The target is a bacterial exonuclease.

Target sequence: MDAYIDIETSYEMEITVIGIYLSNRRFKQFIGSQLTRDSILNSLKGVKRIFTYNGDRFDIPMIRRVFDVDLTTEFECFDLMRECHRKKLYGGLKGVERILGIRRKTEGIDGYQAMRLWHEYKEYGNNRALKVLLMYNKEDTVNLCRIKQLILKRYGKEGIAT

Starting nanobody, numbered sequentially along the chain: EVQLVESGGGLVQPGGSLRLSCAASGSISGIFYMAWYRQAPGKGRELVAGINNGGGTIYADSVKGRFTISRDNAKNTLYLQMNSLRPEDTAVYYCAFYYLRPGDTKAYAYWGQGTLVTVSS

The two are predicted to dock like this:
């Protein structure tokens, strides 16, 4: 079973949200007290392969720092940014999405806005900001699965096995 | 490749002042947020102050009214004016510059090596 993982961070570079999408179409999202080593590892039971976008340099090291979990020792990890670059697909996650024809509901939100939305929720109790942040994280996570599928279909299967 | 160089730390008496600087070496595009953090021995790193592109600032409650963050966009330099210093302000102070890449969904940061501030009578 494949998992797709995306994290969000605060201004302090602490993890605020983890989204996990499974190839059986289940999505799990962890915030607050749910952000634990046990919750994350339990959600990955039966997973063999993990997919991220730029996760080799961002998500995986951050998870290791915060939770003392090295996903690369327990799972086969794939960075879709590297695979996209091998296929000459550039422009970050959103740029690749546009090239592949993947629509996004949270088009106006980026990493800065994600940090700002968490700040609004945490410091001012803005629950609407949290809902928008959770929608953004979900899109970032679920879209990784779609990108992986489209790369395999349109650009050949070398580098990633089905 | 970008390096952040902090300066201005040192030993100061309670009630004194220091001005920290953080200069970027190299060319950085897409900077949207800059911040100072501090870490006292045996404690976690904490936010001290931050400033965004529009000049909006945030401060930790413990430093409000005593510390002022500012930036010089032309020199890619971040400043922290620290007044009315207290022994509890003793820490290693770090700067961070946050940037975006076009089309990317994540914020990235460069970190300085830190500068020690000691407030002691």
């Amino acid at each position: 079973m494949d998992a797709y993982i995306d994290i969000e961070t605060s201004y302090e570079m602490e993890i605020t949200v983890i989204g996990i999408y499974l190839s059986n179409r289940r999505f799990k999202q962890f915030i607050g007290s749910q952000l634990t080593r046990d919750s994350i590892l339990n959600s990955l039971k039966g997973v063999k392969r993990i997919f991220t976008y730029n996760g080799d340099r961002f998500d995986i090291p951050m998870i290791r720092r915060v939770f003392d979990v090295d996903l690369t020792t327990e799972f086969e990890c794939f960075d879709l940014m590297r695979e996209c670059h091998r296929k000459k697909l550039y422009g970050g996650l959103k740029g690749v999405e546009r090239i592949l024809g993947i629509r996004r509901k949270t088009e106006g939100i980026d990493g800065y806005q994600a940090m700002r939305l968490w700040h609004e929720y945490k410091e001012y109790g803005n629950n609407r900001a949290l809902k928008v942040l959770l929608m953004y994280n979900k899109e970032d996570t679920v879209n990784l699965c779609r990108i992986k599928q489209l790369i395999l279909k349109r650009y050949g299967k070398e580098g990633i096995a089905t | 490749e970008v390096q952040l160089v902090e300066s201005g730390g040192g030993l100061v008496q309670p009630g004194g002042s220091l001005r920290l600087s953080c200069a970027a070496s190299g060319s950085i595009s897409g900077i949207f947020y800059m911040a100072w953090y501090r870490q006292a021995p045996g404690k976690g790193r904490e936010l001290v102050a931050g400033i965004n592109n529009g000049g909006g600032t945030i401060y930790a409650d413990s430093v409000k009214g005593r510390f002022t963050i500012s930036r010089d966009n032309a020199k890619n330099t971040l400043y922290l004016q620290m007044n009315s210093l207290r022994p509890e302000d003793t820490a290693v102070y770090y700067c961070a510059f946050y940037y975006l890449r076009p089309g990317d969904t994540k914020a990235y940061a460069y970190w300085g090596q830190g500068t020690l501030v000691t407030v002691s009578s």

All structures and binding outcomes here come from computation, and none has been measured.

The first variant is Pro102Gln + Tyr108Leu, both in CDR3. Pro102 only grazes the target's Gly91 and Gly92, while Tyr108 hydrogen-bonds to target Asn54 and lies against Phe58. The pair is expected to hurt binding, and the starting design remains the parent. No reliable pose emerges. Leucine cannot make the tyrosine's hydrogen bond, and losing proline may loosen the loop, so either could be responsible.

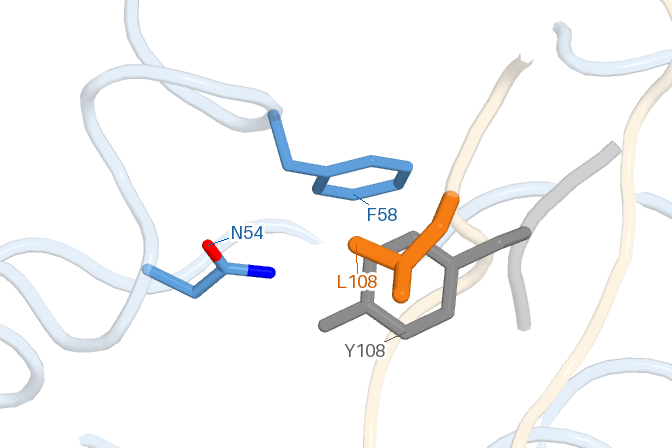
Tyr108Leu beside target Asn54 and Phe58, with the old side chain in gray, the new one in orange and target residues in blue. In every panel, a dashed line is a polar contact in that particular model; the text follows the consensus of the predictions, so the two can differ.

Next is Phe32Ile + Leu100Asp. In CDR1, Phe32 rests on the target's Tyr112 and Met115, and in CDR3, Leu100 covers target Gly111. This variant underperforms in silico and is dropped. Its placement is too uncertain to read contacts from, though removing a ring and adding a charge beside a largely nonpolar patch could both be costly.

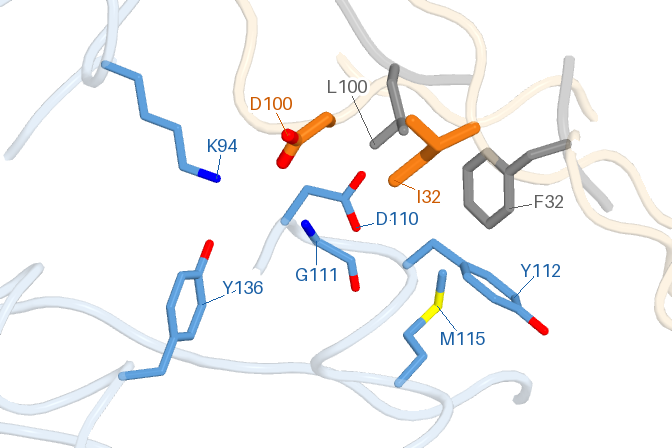
Phe32Ile and Leu100Asp with target Lys94, Asp110, Gly111, Tyr112, Met115 and Tyr136.

Phe32Leu changes only the ring that sits on target Tyr112 and Met115. It is a poorer predicted binder than the parent, again without a dependable pose. Leucine is still hydrophobic, which suggests that shape matters here, at least with the starting residues around it.

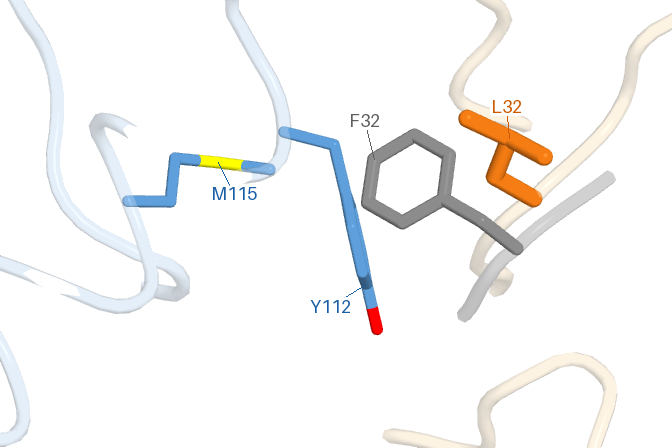
Phe32Leu next to target Tyr112 and Met115.

Ile58Ser alters a CDR2 residue that just brushes the target's Tyr11 and His119. It comes out ahead in the prediction and becomes the parent. The serine makes no lasting contact, but the nanobody shifts. Its Phe32 trades target Tyr112 for Met13, and its Tyr33 picks up Glu12 and Met13. In the framework, Tyr37 loses its hydrogen bond to the target's Tyr11 backbone and Leu47 leaves Glu12. Any benefit probably comes from this repositioning.

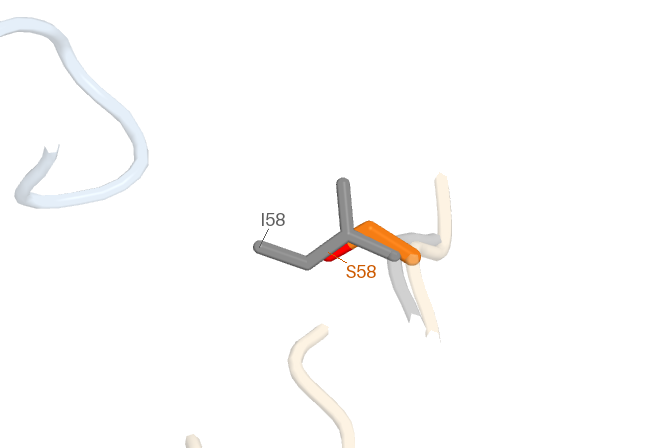
Ile58Ser, with the old binder laid onto the new pose and no target residue near enough to draw.

Asn52Asp + Tyr98His follows. In the parent, CDR2's Asn52 hydrogen-bonds to target Glu12, and CDR3's Tyr98 leans on target Met13. The combination is predicted to be beneficial and is carried forward. Asp52 has no stable partner, while His98 stays on Met13. The pose moves again, undoing the contact changes just described for binder residues 32, 33, 37 and 47. Aspartate may be repelled by Glu12, encouraging that move, but the two replacements cannot be judged separately.

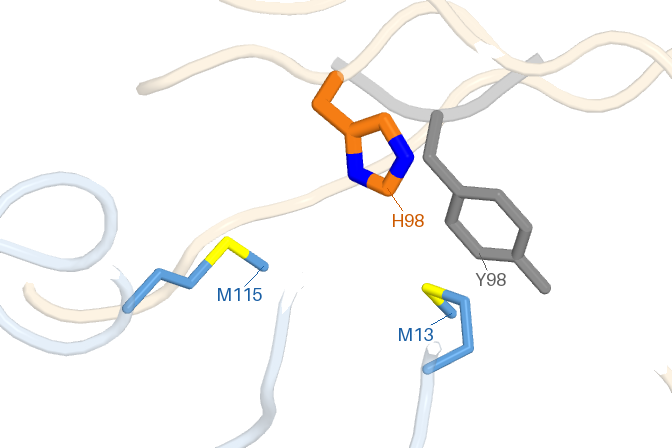
Tyr98His with target Met13 and Met115.

Phe32Val + Ala107Val changes two residues that share target Met115, with Phe32 also touching Tyr112 and CDR3's Ala107 also touching Gly111. This variant outperforms the parent in silico and replaces it. Val32 keeps only Tyr112, while Val107 spans Gly111, Tyr112 and Met115. Binder Tyr33 now reaches Tyr112, Lys106 gains a hydrogen bond to the target's Ile7 backbone, and Leu100 lets go of Gly111 and Tyr112. Growth at 107 may compensate for shrinkage at 32, support that the earlier isoleucine and leucine lacked.

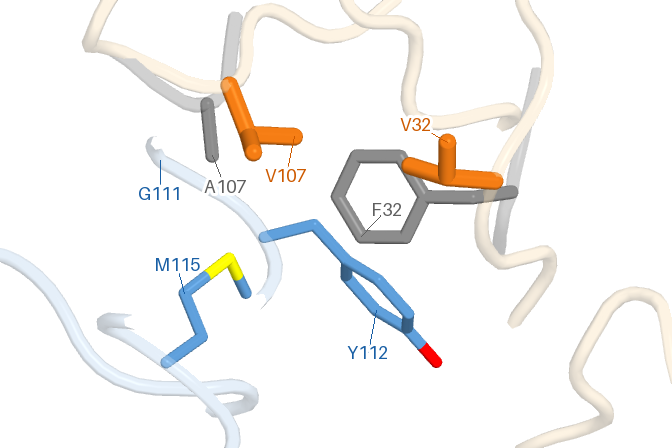
Phe32Val and Ala107Val around target Gly111, Tyr112 and Met115.

Ser58Ile puts the original residue back where serine has no persistent contact with the target. It is expected to help, and it is kept. The isoleucine now lies against target Tyr11, which it originally only grazed. Since the opposite replacement was favored earlier, isoleucine seems to be useful here only when the pose brings it close enough to that ring.

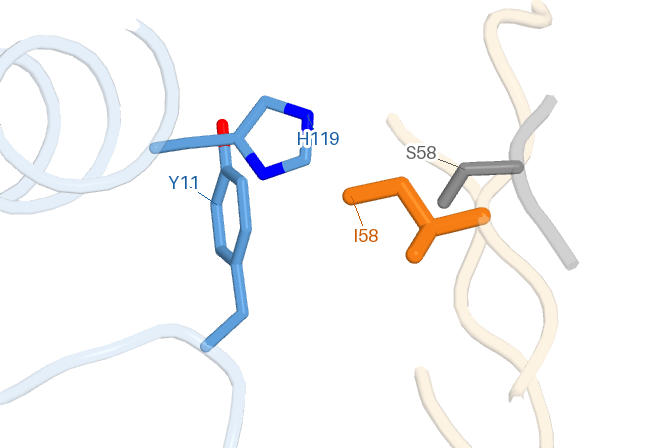
Ser58Ile near target Tyr11 and His119.

Tyr33Phe + His98Phe involves a CDR1 tyrosine that contacts target Tyr11 and Tyr112, and the histidine on target Met13. The pair comes out behind in the prediction, so the parent stands. Phe33 keeps both partners and Phe98 adds Met115, while binder Tyr37 loses Met13. A larger ring at 98 may crowd that methionine, but the contacts give no clear explanation.

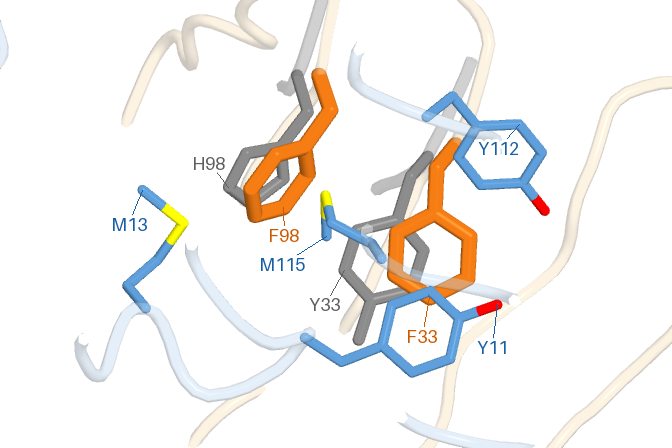
Tyr33Phe and His98Phe among target Tyr11, Met13, Tyr112 and Met115.

Leu100Phe enlarges a residue that now rests on target Asp110. It is predicted to be deleterious and is not adopted. The phenylalanine likewise touches only Asp110, so in this setting it may add bulk beside a charged group without finding a nonpolar partner.

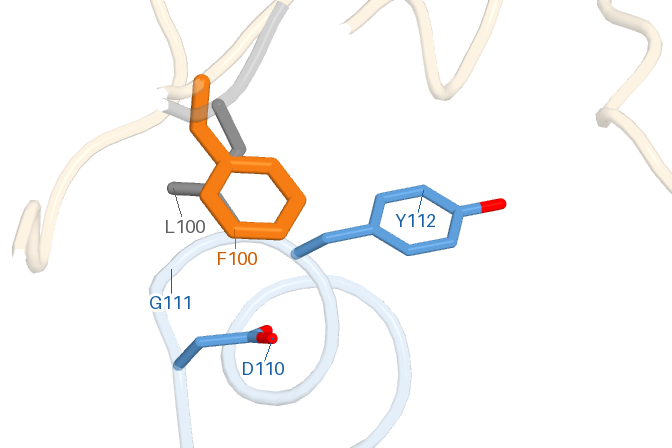
Leu100Phe with target Asp110, Gly111 and Tyr112.

In Tyr33Leu + Val107Phe, the outgoing tyrosine touches target Tyr11 and Tyr112, and the valine touches Gly111, Tyr112 and Met115. The result is a far poorer predicted binder, and it is discarded. Both new residues keep those partners, but their neighbors rearrange. Binder Tyr37 trades Met13 for Tyr11, Leu100 returns to Gly111 and Tyr112, and Thr105 loses its backbone hydrogen bond to target Gly111. A bulky Phe107 may pry CDR3 away, although losing the ring at 33 could also contribute.

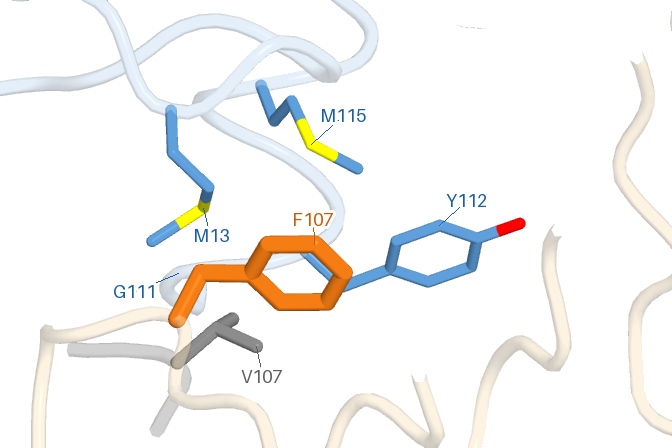
Val107Phe with target Met13, Gly111, Tyr112 and Met115.

Gly56Ser adds a small side chain at a CDR2 position with no regular target contact. It is predicted to be neutral, and the parent is unchanged. Ser56 finds no partner either, which probably explains the indifference, although binder Ile58 picks up target His119.

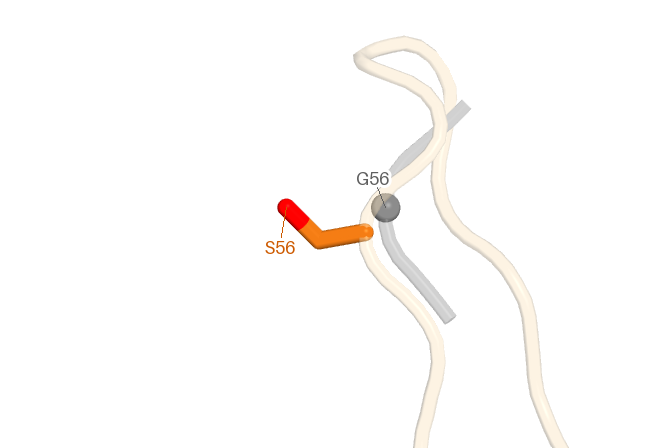
Gly56Ser, with no target residue close enough to be shown.

Pro102Phe + Lys106Tyr returns to CDR3. Pro102 skims target Gly91, while Lys106 forms salt bridges with Asp6 and Asp59, hydrogen-bonds to the Ile7 backbone and lies along Phe58. The pair is expected to hurt and is set aside. Phe102 makes only glancing contact with Gly91 and Gly92. Tyr106 hydrogen-bonds to both aspartates and still meets Phe58, but it has no charge and loses the Ile7 bond. An acidic pocket plausibly prefers lysine, though the missing proline may matter too.

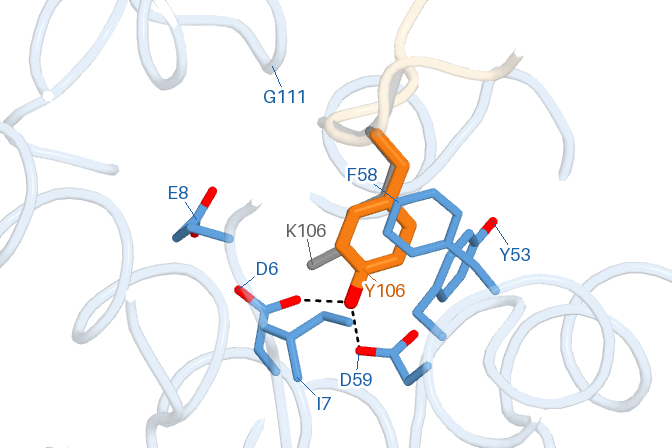
Lys106Tyr with target Asp6, Ile7, Glu8, Tyr53, Phe58, Asp59 and Gly111.

Tyr33Phe + Leu100Phe changes the tyrosine on target Tyr11 and Tyr112 together with the leucine on target Asp110. It is a better predicted binder and becomes the parent. Phe33 keeps its partners, and Phe100 now reaches Tyr112 as well as Asp110. Binder His98 gains Met115, Tyr37 swaps Met13 for Tyr11, Leu47 exchanges packing on Glu12 for a backbone hydrogen bond, and Gly103 loses its backbone bond to Leu93.

Both replacements appeared in losing variants, Leu100Phe by itself on the same parent. Removing the hydroxyl at 33 may let the two rings settle around target Tyr112 together.

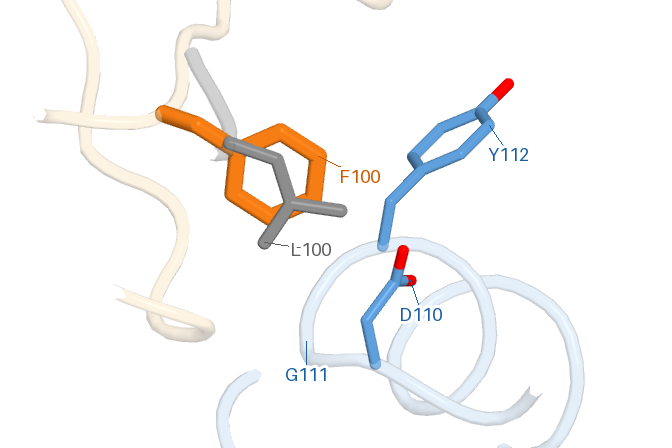
Leu100Phe alongside target Asp110, Gly111 and Tyr112.

Phe33Trp + Asp104Lys enlarges the ring on target Tyr11 and Tyr112 and reverses the charge of a CDR3 residue that hydrogen-bonds to target Asn54. It comes out far behind in the prediction and is dropped. Trp33 retains both tyrosines, while Lys104 lies against Asn54 and Met81 without the hydrogen bond. Binder His98 loses Met115, and Arg101 and Tyr108 both lose target Arg57. Extra positive charge near that arginine may unsettle the loop, or tryptophan may simply be too large.

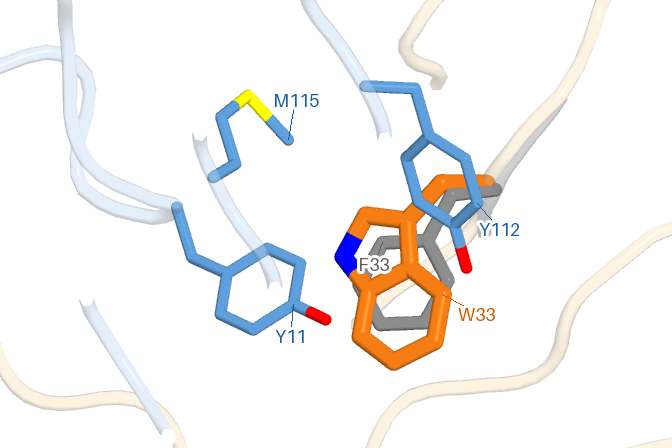
Phe33Trp with target Tyr11, Tyr112 and Met115.

Val107Met lengthens the side chain on target Gly111, Tyr112 and Met115. It underperforms in silico, so valine stays. Methionine reaches the same residues, but binder His98 loses Met115. Taken with the Phe107 variant, this suggests a shallow site that suits a compact side chain.

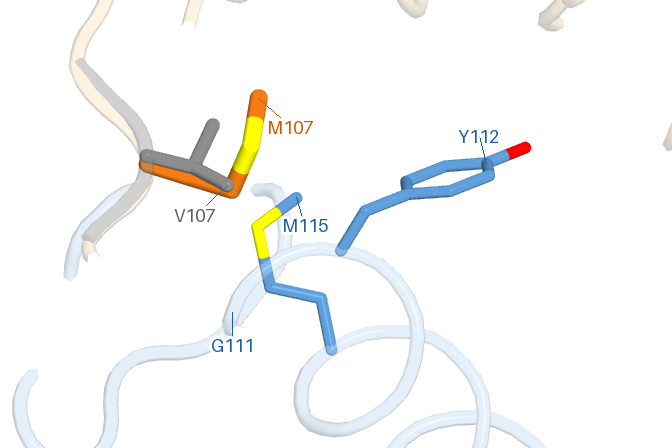
Val107Met against target Gly111, Tyr112 and Met115.

The best design overall is the parent produced by Tyr33Phe + Leu100Phe. It carries Phe32Val + Tyr33Phe + Asn52Asp + Tyr98His + Leu100Phe + Ala107Val, with Ile58 restored. It is a far better predicted binder than the start, and its interface is modelled with confidence.

Final sequence: EVQLVESGGGLVQPGGSLRLSCAASGSISGIVFMAWYRQAPGKGRELVAGIDNGGGTIYADSVKGRFTISRDNAKNTLYLQMNSLRPEDTAVYYCAFHYFRPGDTKVYAYWGQGTLVTVSS

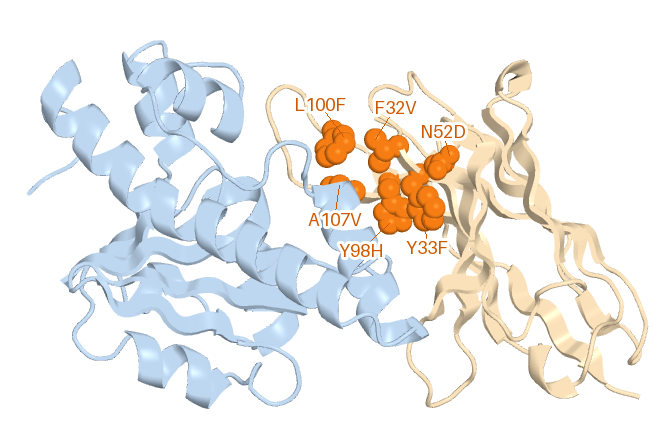
The final complex, with the target in pale blue, the binder in pale orange and side chains that differ from the start as orange spheres.

The predictions favor a closely fitted nonpolar cluster around the target's Gly111, Tyr112 and Met115. On the binder, that means compact valines at 32 and 107, with phenylalanines at 33 and 100, best chosen as pairs. Target Tyr11 is covered by Phe33, Leu47, Ile58 and Tyr37, which also hydrogen-bonds to its backbone. Target Met13 is met by His98 and by binder Ala109 and Trp111.

On the polar side, the favored designs keep a positive Lys106 at target Asp6, hydrogen bonds from Asp104 and Tyr108 to target Asn54, and the Tyr108 ring against target Phe58. They also keep Pro102 and the backbone bond from Thr105 to target Gly111. The support for these is indirect, since those that were changed were always changed in pairs.

The predictions argue against side chains larger than valine at 107 and, less directly, against leucine or tryptophan at 33, aspartate at 100, lysine at 104 and loss of the charge at 106. They also favor revisiting positions such as 58 and 100 once the pose or the neighbors change, because the same residue can lose in one setting and win in another.